Interviewer: The target is centromere protein S from Galdieria, possibly just one domain of it: MADPPSQETDHLIEAFRYTVAKLFFQQAQKDNLQVDNKAIFVLSELLLGYIEILTTDLEAFCRHGKRTTITADDVLLCCRRNESLKEKMERFLRTVNPPPPPHSFSGKKGKNNCKSV
The binder is a 94-residue miniprotein, and this is its starting sequence: PKIVLSFSVEEVQAVVERVRRSKDPNESVELIVEFLQELSKGNNPPEKRSVKAIFVRVLDALLELIVRRLSKKHGKLLRQLIYDLLENVDGDRE

Folding the sequences together gives this model.
Amino acid sequence: MADPPSQETDHLIEAFRYTVAKLFFQQAQKDNLQVDNKAIFVLSELLLGYIEILTTDLEAFCRHGKRTTITADDVLLCCRRNESLKEKMERFLRTVNPPPPPHSFSGKKGKNNCKSV
Amino acid sequence: PKIVLSFSVEEVQAVVERVRRSKDPNESVELIVEFLQELSKGNNPPEKRSVKAIFVRVLDALLELIVRRLSKKHGKLLRQLIYDLLENVDGDRE
Repeated sequence: MADPPSQETDHLIEAFRYTVAKLFFQQAQKDNLQVDNKAIFVLSELLLGYIEILTTDLEAFCRHGKRTTITADDVLLCCRRNESLKEKMERFLRTVNPPPPPHSFSGKKGKNNCKSV
Repeated sequence: PKIVLSFSVEEVQAVVERVRRSKDPNESVELIVEFLQELSKGNNPPEKRSVKAIFVRVLDALLELIVRRLSKKHGKLLRQLIYDLLENVDGDRE
């Protein structure tokens, strides 16, 4: 193995852990739930593990499609075996790229909202 | 009072290691769902079901950040996600 850039990566991973732990803590306070630090650490580690795999797959799908941008299809493909997660991602995709209003304006209609590029 | 999960540190580390060894996000989600379902069973208090909801809400926030980067050039998506998280949590400005 050559010289891995582990120091910069370690700083980024630690920043992720800190930020995610802060989000967990904030969310627990909103729900009036006390979660000790070990549980927050474990949940952050589980989340980090999943996110690393997910982002790696998304990048691989982009690379296979000879693209440098992630598409909605890439995201939905990564969620294909979990129906509730897929429905959730579809809602997020609609929020980022909302459909045009149903009212006809100057008579132009036909573009769906699934494509932002 | 301890509201936290009735499982050992070794058990938790084992689940983390299984997720890290997985190279398939669908498999990783299944492992995490099984773990969270175990928290919801037995004589665990209701607040453990709240832990599952909290996990899902934080996961949703991260997934939404990924979706917001659609159509933008991505070199290292995890790296960009981390930078986005740092900007969103940085509430103290000069």
What does the binder face on the target?

Designer: Mostly greasy helix surface. One stretch includes the target's Leu12, Phe16, Leu23 and Phe24, another Leu43, Leu46, Leu47, Tyr50 and Ile53, and a third Met89, Phe92 and Val96. Around these lie charges such as Glu45, Asp57 and Lys88, and loops near Leu33, Ile70 and Arg81. The structures and the binding effects here all come from computation; none has been measured.

Interviewer: Start with aspartate in place of Pro25. Does it compromise binding relative to the current lead, the starting design?

Designer: Yes, the prediction is a large loss, so the lead stays. Pro25, in the binder's helix 2, packs on the target's Ile53, Leu54 and Asp57. With Asp25 the model finds no pose it trusts. A likely reason is charge: aspartate is poorly suited to greasy neighbours and would sit near the like-charged Asp57.

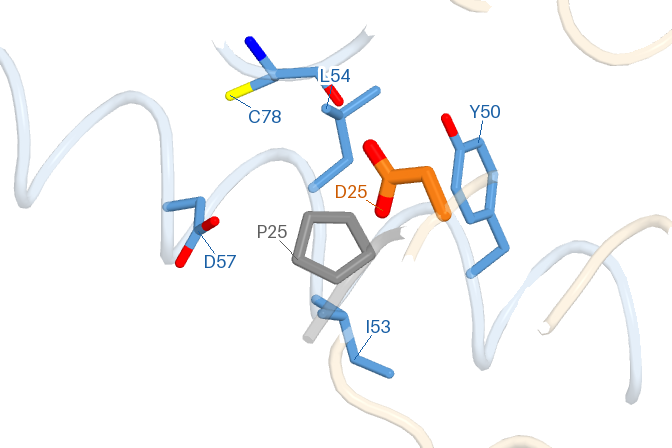
Aspartate (orange) in place of Pro25 (gray), laid onto the earlier design's pose, with the target's Tyr50, Ile53, Leu54, Asp57 and Cys78 in blue. Only one of the repeated predictions is pictured each time, with dashes for its possible hydrogen bonds; the text goes by what most predictions agree on, which may be fewer bonds.

Interviewer: Next, lysine in place of Arg57 together with tryptophan in place of Tyr83. Does this design bind more tightly than the current lead?

Designer: No; binding is predicted to be weaker, and the lead is unchanged. In helix 3, Arg57 hydrogen-bonds to the target's Gln27 and packs on it. Lys57 keeps the packing and swaps the hydrogen bond for a salt bridge with Asp31. In helix 4, Trp83 still packs on Leu12, as Tyr83 did. Elsewhere, the binder's Leu77 loses its contacts with Glu59. These mixed changes don't settle which edit is responsible.

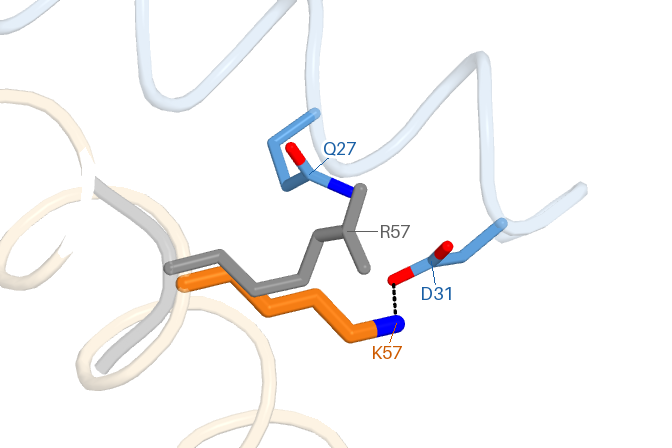
Lysine in place of Arg57, with the target's Gln27 and Asp31.

Interviewer: Imagine a binder that differs from the current lead only by valine in place of Leu59 and lysine in place of Leu85. How would its affinity compare?

Designer: Far lower, by prediction, so the lead stands. Leu59, in helix 3, packs on the target's Leu47 and Tyr50; Leu85, in helix 4, packs on Phe16, Thr19 and Leu23. The edited pair has no reliable modelled pose. The charge of Lys85 among greasy residues is a plausible cause, but the two edits can't be separated.

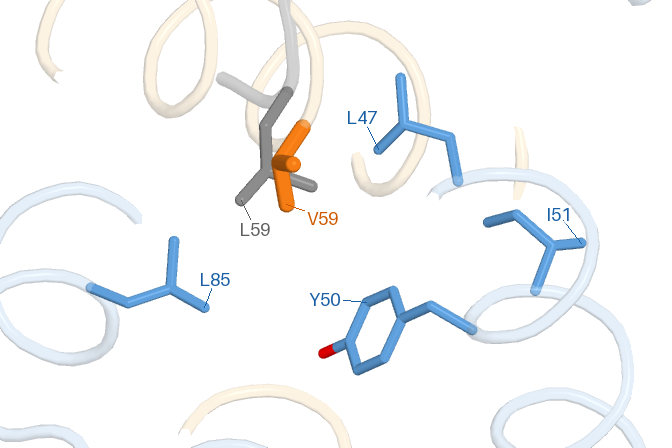
Valine in place of Leu59, with the target's Leu47, Tyr50, Ile51 and Leu85.

Interviewer: Valine in place of Leu62, with aspartate in place of Leu63. Does the pair favour binding or disfavour it?

Designer: It strongly disfavours it in the predictions, and the lead remains. Both leucines are in helix 3. Leu62 packs on the target's Phe16, Leu47 and Ile51, and Leu63 on Met89 and Phe92. Again no dependable pose emerges. Asp63 probably hurts by putting a charge against greasy side chains, though Val62 may contribute.

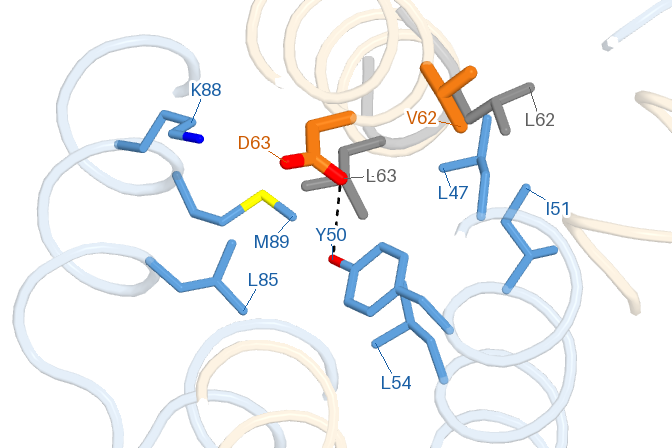
Valine in place of Leu62 and aspartate in place of Leu63, with the target's Leu47, Tyr50, Ile51, Leu54, Leu85, Lys88 and Met89.

Interviewer: Now glutamine in place of Arg49. Does that compromise binding?

Designer: No, it is a predicted improvement, and this design becomes the current lead. Arg49, in helix 3, has no steady contact with the target, whereas Gln49 packs on Leu33. Perhaps an uncharged side chain settles more easily against that leucine. Elsewhere, the binder's Arg20 gains a salt bridge with the target's Glu52, while Arg57 loses its hydrogen bond to Gln27.

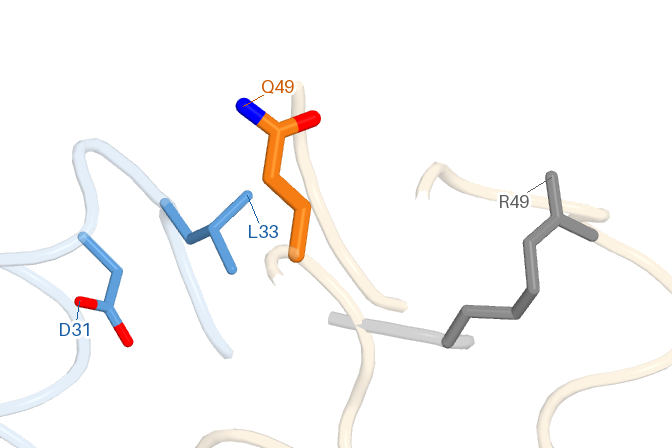
Glutamine in place of Arg49, with the old binder laid onto the new pose and the target's Asp31 and Leu33 shown.

Interviewer: On that lead, alanine in place of Asn26 and asparagine in place of Ser28. Tighter or not?

Designer: Not tighter: binding is predicted to be much weaker, and the lead holds. The Asn26 side chain, in helix 2, hydrogen-bonds to the target's backbone at Cys78, Arg80, Arg81 and Asn82. Ser28 only grazes Tyr50 and Ile53. The double variant has no trustworthy pose. Alanine can't make those hydrogen bonds, which may explain much of the loss, but Asn28 isn't ruled out.

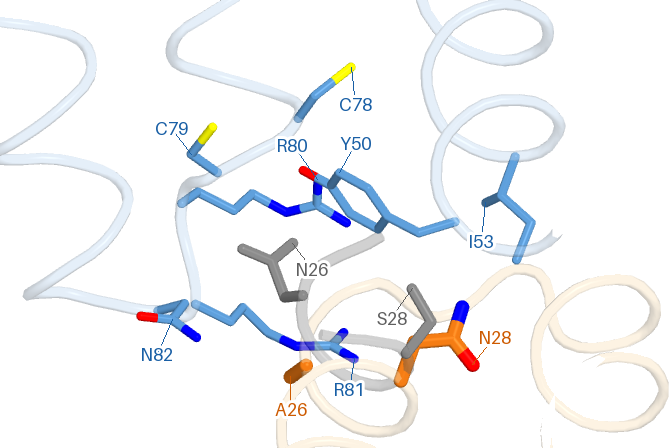
Alanine in place of Asn26 and asparagine in place of Ser28, laid onto the earlier design's pose, with the target's Tyr50, Ile53, Cys78, Cys79, Arg80, Arg81 and Asn82.

Interviewer: Suppose the only change is asparagine in place of Leu59. How would affinity compare?

Designer: Much lower than the current lead's, the model expects, so nothing is carried forward. Leu59 packs on the target's Leu47 and Tyr50, and Asn59 leaves no confident placement of the binder. This edit stands alone, so the loss belongs to position 59. The likely problem is polarity in a greasy contact.

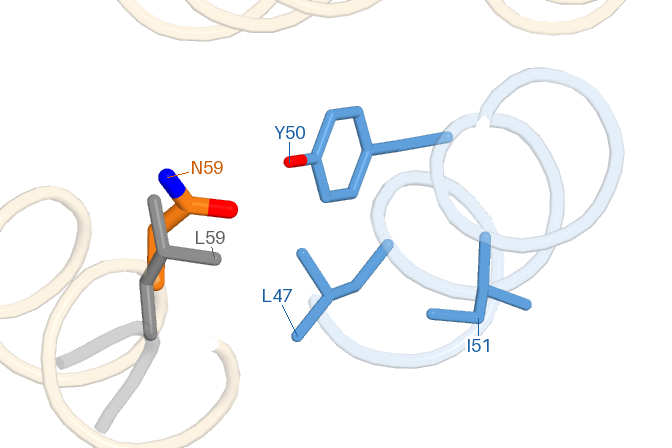
Asparagine in place of Leu59, with the target's Leu47, Tyr50 and Ile51.

Interviewer: Glycine in place of Pro25: does it favour binding or disfavour it?

Designer: It disfavours it, with a large predicted loss, and the lead is kept. Pro25 packs on the target's Tyr50, Ile53, Leu54 and Asp57. Gly25 has only a backbone hydrogen bond to Asp57, and the binder's Asn26 loses its contacts with Asn82. With no side chain, glycine probably can't replace the lost packing.

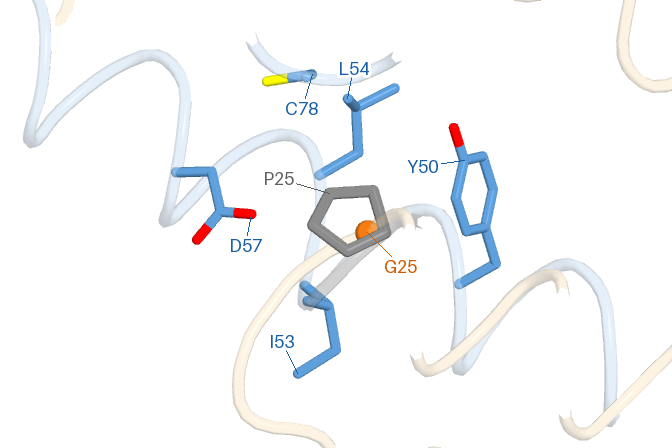
Glycine in place of Pro25, with the target's Tyr50, Ile53, Leu54, Asp57 and Cys78.

Interviewer: Isoleucine in place of Lys48, plus aspartate in place of Arg68. Is binding compromised?

Designer: Yes, severely, according to the prediction; the lead doesn't change. Both positions are in helix 3. Residue 48 has no steady target contact before or after. Arg68 only brushes Val96, while Asp68 packs on Phe92. The binder's Asp60 loses its packing on Phe92, but the contacts don't really account for so large a drop.

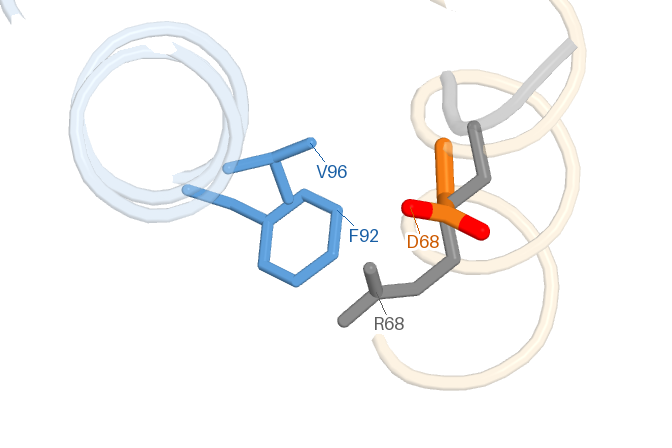
Aspartate in place of Arg68, with the target's Phe92 and Val96.

Interviewer: Isoleucine in place of Val19 and valine in place of Leu78. Does this design bind more tightly than the lead?

Designer: No, it is predicted to bind far less well, and the lead stays put. Ile19, in helix 1, packs on the target's Gly49 just as Val19 does. At the start of helix 4, Leu78 packs on Glu52, while Val78 packs on Thr55, Leu58, Glu59 and Ile70. That looks like a gain, so the contacts leave the loss unexplained.

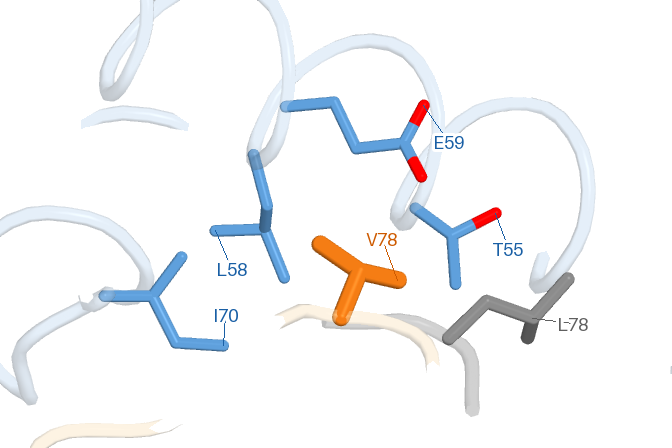
Valine in place of Leu78, with the old binder laid onto the new pose and the target's Thr55, Leu58, Glu59 and Ile70 shown.

Interviewer: Picture the lead with lysine in place of Arg68 and phenylalanine in place of Leu77. What happens to affinity?

Designer: It is predicted to be roughly unchanged, so the lead isn't replaced. Lys68 packs on the target's Phe92, where Arg68 only brushes Val96. In the loop before helix 4, Phe77 keeps Leu77's packing on Thr55, Leu58, Glu59 and Ile70 but loses a backbone hydrogen bond to Glu59. Keeping a large greasy side chain there may be why little changes.

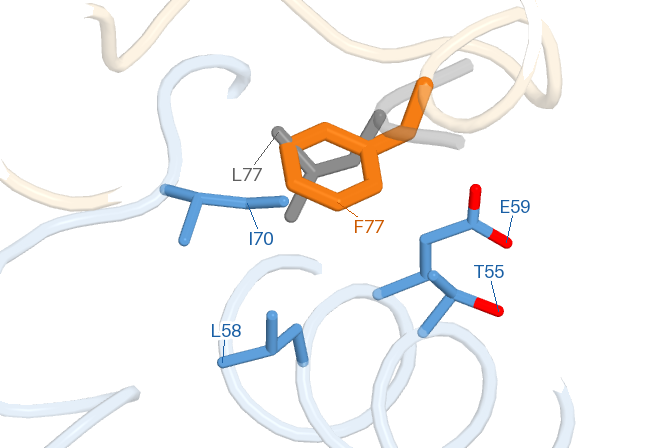
Phenylalanine in place of Leu77, with the target's Thr55, Leu58, Glu59 and Ile70.

Interviewer: Leucine in place of Arg57, alanine in place of Val58. Favourable or unfavourable?

Designer: Very unfavourable, in the model's view, and the lead survives. Arg57 packs on the target's Gln27 and forms a salt bridge with Asp31; Val58 packs on Leu23, Phe24 and Gln27. The variant has no pose worth reading. Leu57 can't pair with Asp31 and Ala58 offers less to pack, so either could be at fault.

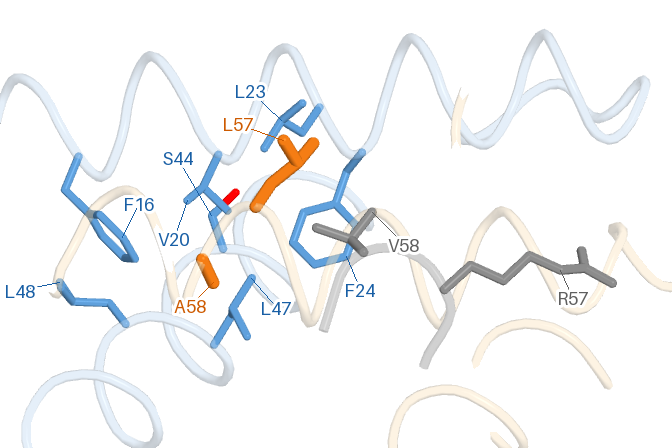
Leucine in place of Arg57 and alanine in place of Val58, laid onto the earlier design's pose, with the target's Phe16, Val20, Leu23, Phe24, Ser44, Leu47 and Leu48.

Interviewer: Glutamine in place of Glu30 and glutamate in place of Arg68. Does the pair compromise binding?

Designer: No, the prediction is better binding, and the pair joins Gln49 in the current lead. Glu30, in helix 2, barely meets the target's Arg81 and Asn82, and Gln30 has no steady contact. Glu68 packs on both Phe92 and Val96; Asp68 and Lys68 pack only on Phe92. That extra reach may help, but the edits arrive together.

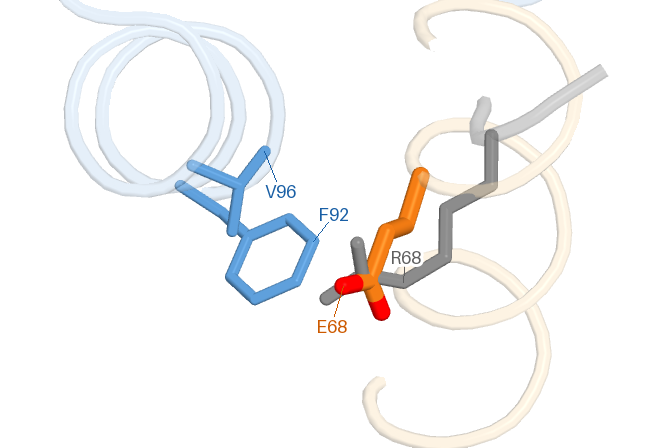
Glutamate in place of Arg68, with the target's Phe92 and Val96.

Interviewer: Isoleucine in place of Val16, and isoleucine in place of Leu86. Tighter than this lead?

Designer: Yes, tighter by prediction, and both edits are carried forward in the new lead. Val16, in helix 1, barely reaches the target's Glu45 and Leu46; Ile16 packs on Glu45. In helix 4, Leu86 packs on Ala15 and Thr19, and Ile86 on Ala15 and Phe16. The bulkier Ile16 may fill its site better, though neither edit is tested alone.

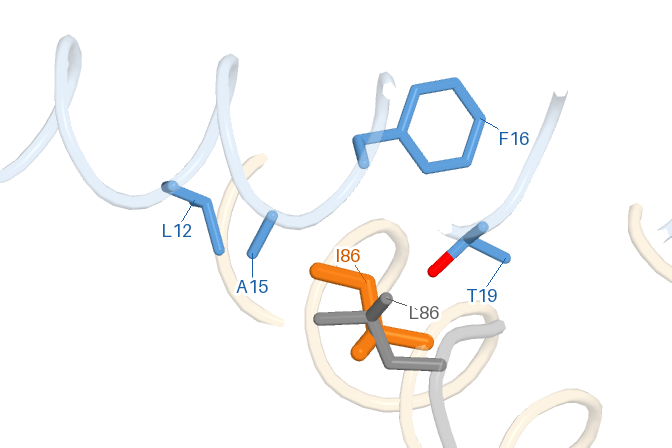
Isoleucine in place of Leu86, with the target's Leu12, Ala15, Phe16 and Thr19.

Interviewer: Return to glycine in place of Pro25, now on this lead. How would affinity compare?

Designer: Much lower, the prediction says again, and the lead is retained. Pro25 still packs on the target's Tyr50, Ile53, Leu54 and Asp57. This time Gly25 gives no confident pose at all. The missing side chain remains the simplest explanation.

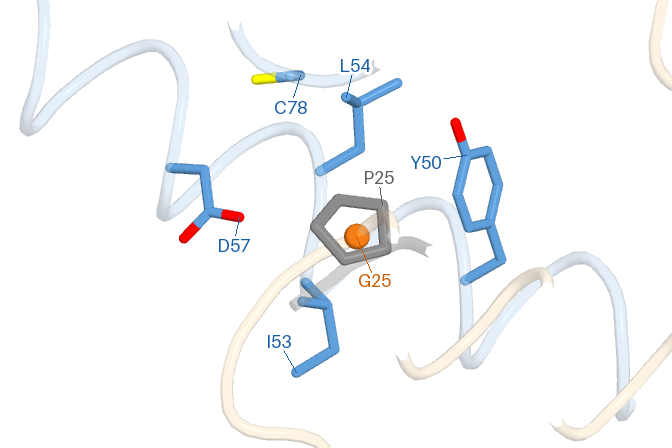
Glycine in place of Pro25 in the later lead, with the target's Tyr50, Ile53, Leu54, Asp57 and Cys78.

Interviewer: Asparagine in place of Leu78: for binding or against it?

Designer: Against it, with a clear predicted loss; the lead stays. Leu78 now packs on the target's Thr55, Glu59 and Ile70, while Asn78 merely skims Thr55 and Glu59. Polar asparagine is probably a poor substitute beside Ile70. The binder's Phe55 also loses packing on Leu43 and Leu46.

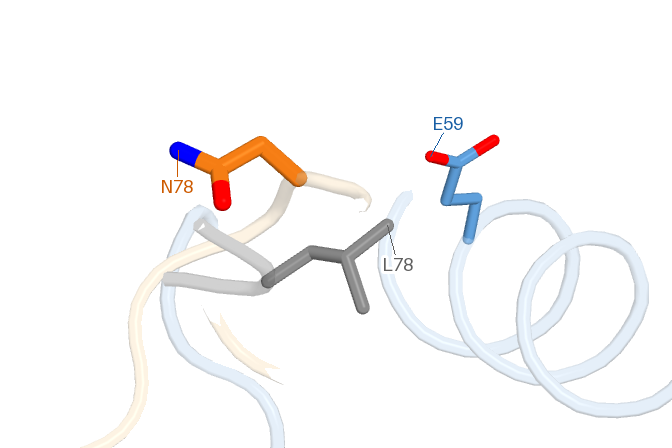
Asparagine in place of Leu78, with the old binder laid onto the new pose and the target's Glu59 shown.

Interviewer: Proline in place of Phe55, with isoleucine in place of Val89. Is binding compromised?

Designer: Yes, badly, by prediction, so the lead is untouched. Phe55, in helix 3, packs on the target's Phe24, Leu43, Leu46 and Leu47. Val89, in helix 4, packs on Thr19, Lys22 and Leu23. No credible pose is found. Losing the large aromatic side chain is a likely cause, but Ile89 isn't cleared.

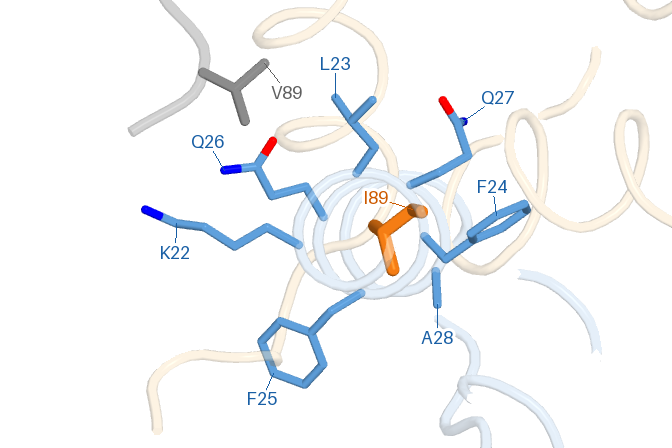
Isoleucine in place of Val89, laid onto the earlier design's pose, with the target's Lys22, Leu23, Phe24, Phe25, Gln26, Gln27 and Ala28.

Interviewer: And lysine in place of Glu64 with alanine in place of Val89. Does it bind more tightly?

Designer: No, binding is predicted to be essentially unchanged, and the lead is kept. Lys64, in helix 3, packs on the target's Met89 and Phe92, as Glu64 does, and also on Lys88. Ala89 keeps Leu23 but loses Thr19 and Lys22, as its smaller size might suggest. Gains and losses may roughly cancel.

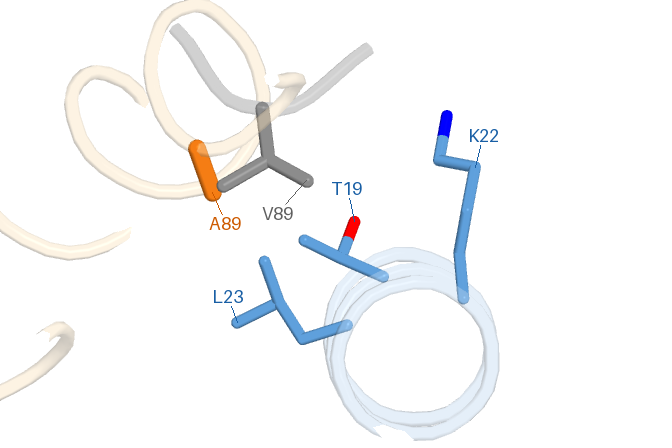
Alanine in place of Val89, with the target's Thr19, Lys22 and Leu23.

Interviewer: So which design ends up best?

Designer: The one with Ile16, Gln30, Gln49, Glu68 and Ile86, predicted to bind far better than the start: PKIVLSFSVEEVQAVIERVRRSKDPNESVQLIVEFLQELSKGNNPPEKQSVKAIFVRVLDALLELIVERLSKKHGKLLRQLIYDLIENVDGDRE

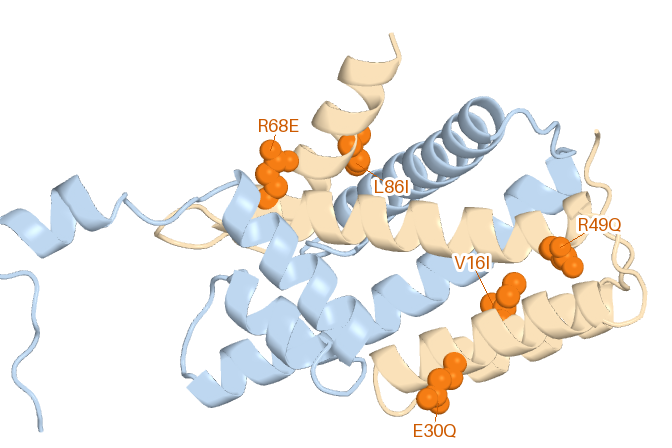
The whole final complex, with the target in pale blue, the binder in pale orange, and side chains that differ from the start as orange spheres.

Interviewer: What does this target want from a binder?

Designer: The predictions favor a greasy core on helix 3. Leu59 matters on its own evidence: asparagine there is costly. Phe55, Val58, Leu62 and Leu63, and Leu85 in helix 4, look important too, but their replacements were all tested in pairs. Charge or polarity facing the target's leucines and phenylalanines is best avoided.

Keep Pro25, since aspartate and glycine both fail there alone. Keep Leu78 over asparagine; valine is doubtful, having come with Ile19. Asn26 appears valuable for its hydrogen bonds to the target's backbone, and Arg57 for facing Gln27 and Asp31, though neither is isolated.

At the edges, Gln49 beside the target's Leu33 is favored over arginine on its own evidence. Glu68 near Phe92 and Val96 is favored alongside Gln30, as are Ile16 and Ile86 together. Position 64 seems to accept lysine, position 77 phenylalanine and position 89 alanine, each judged only in a pair.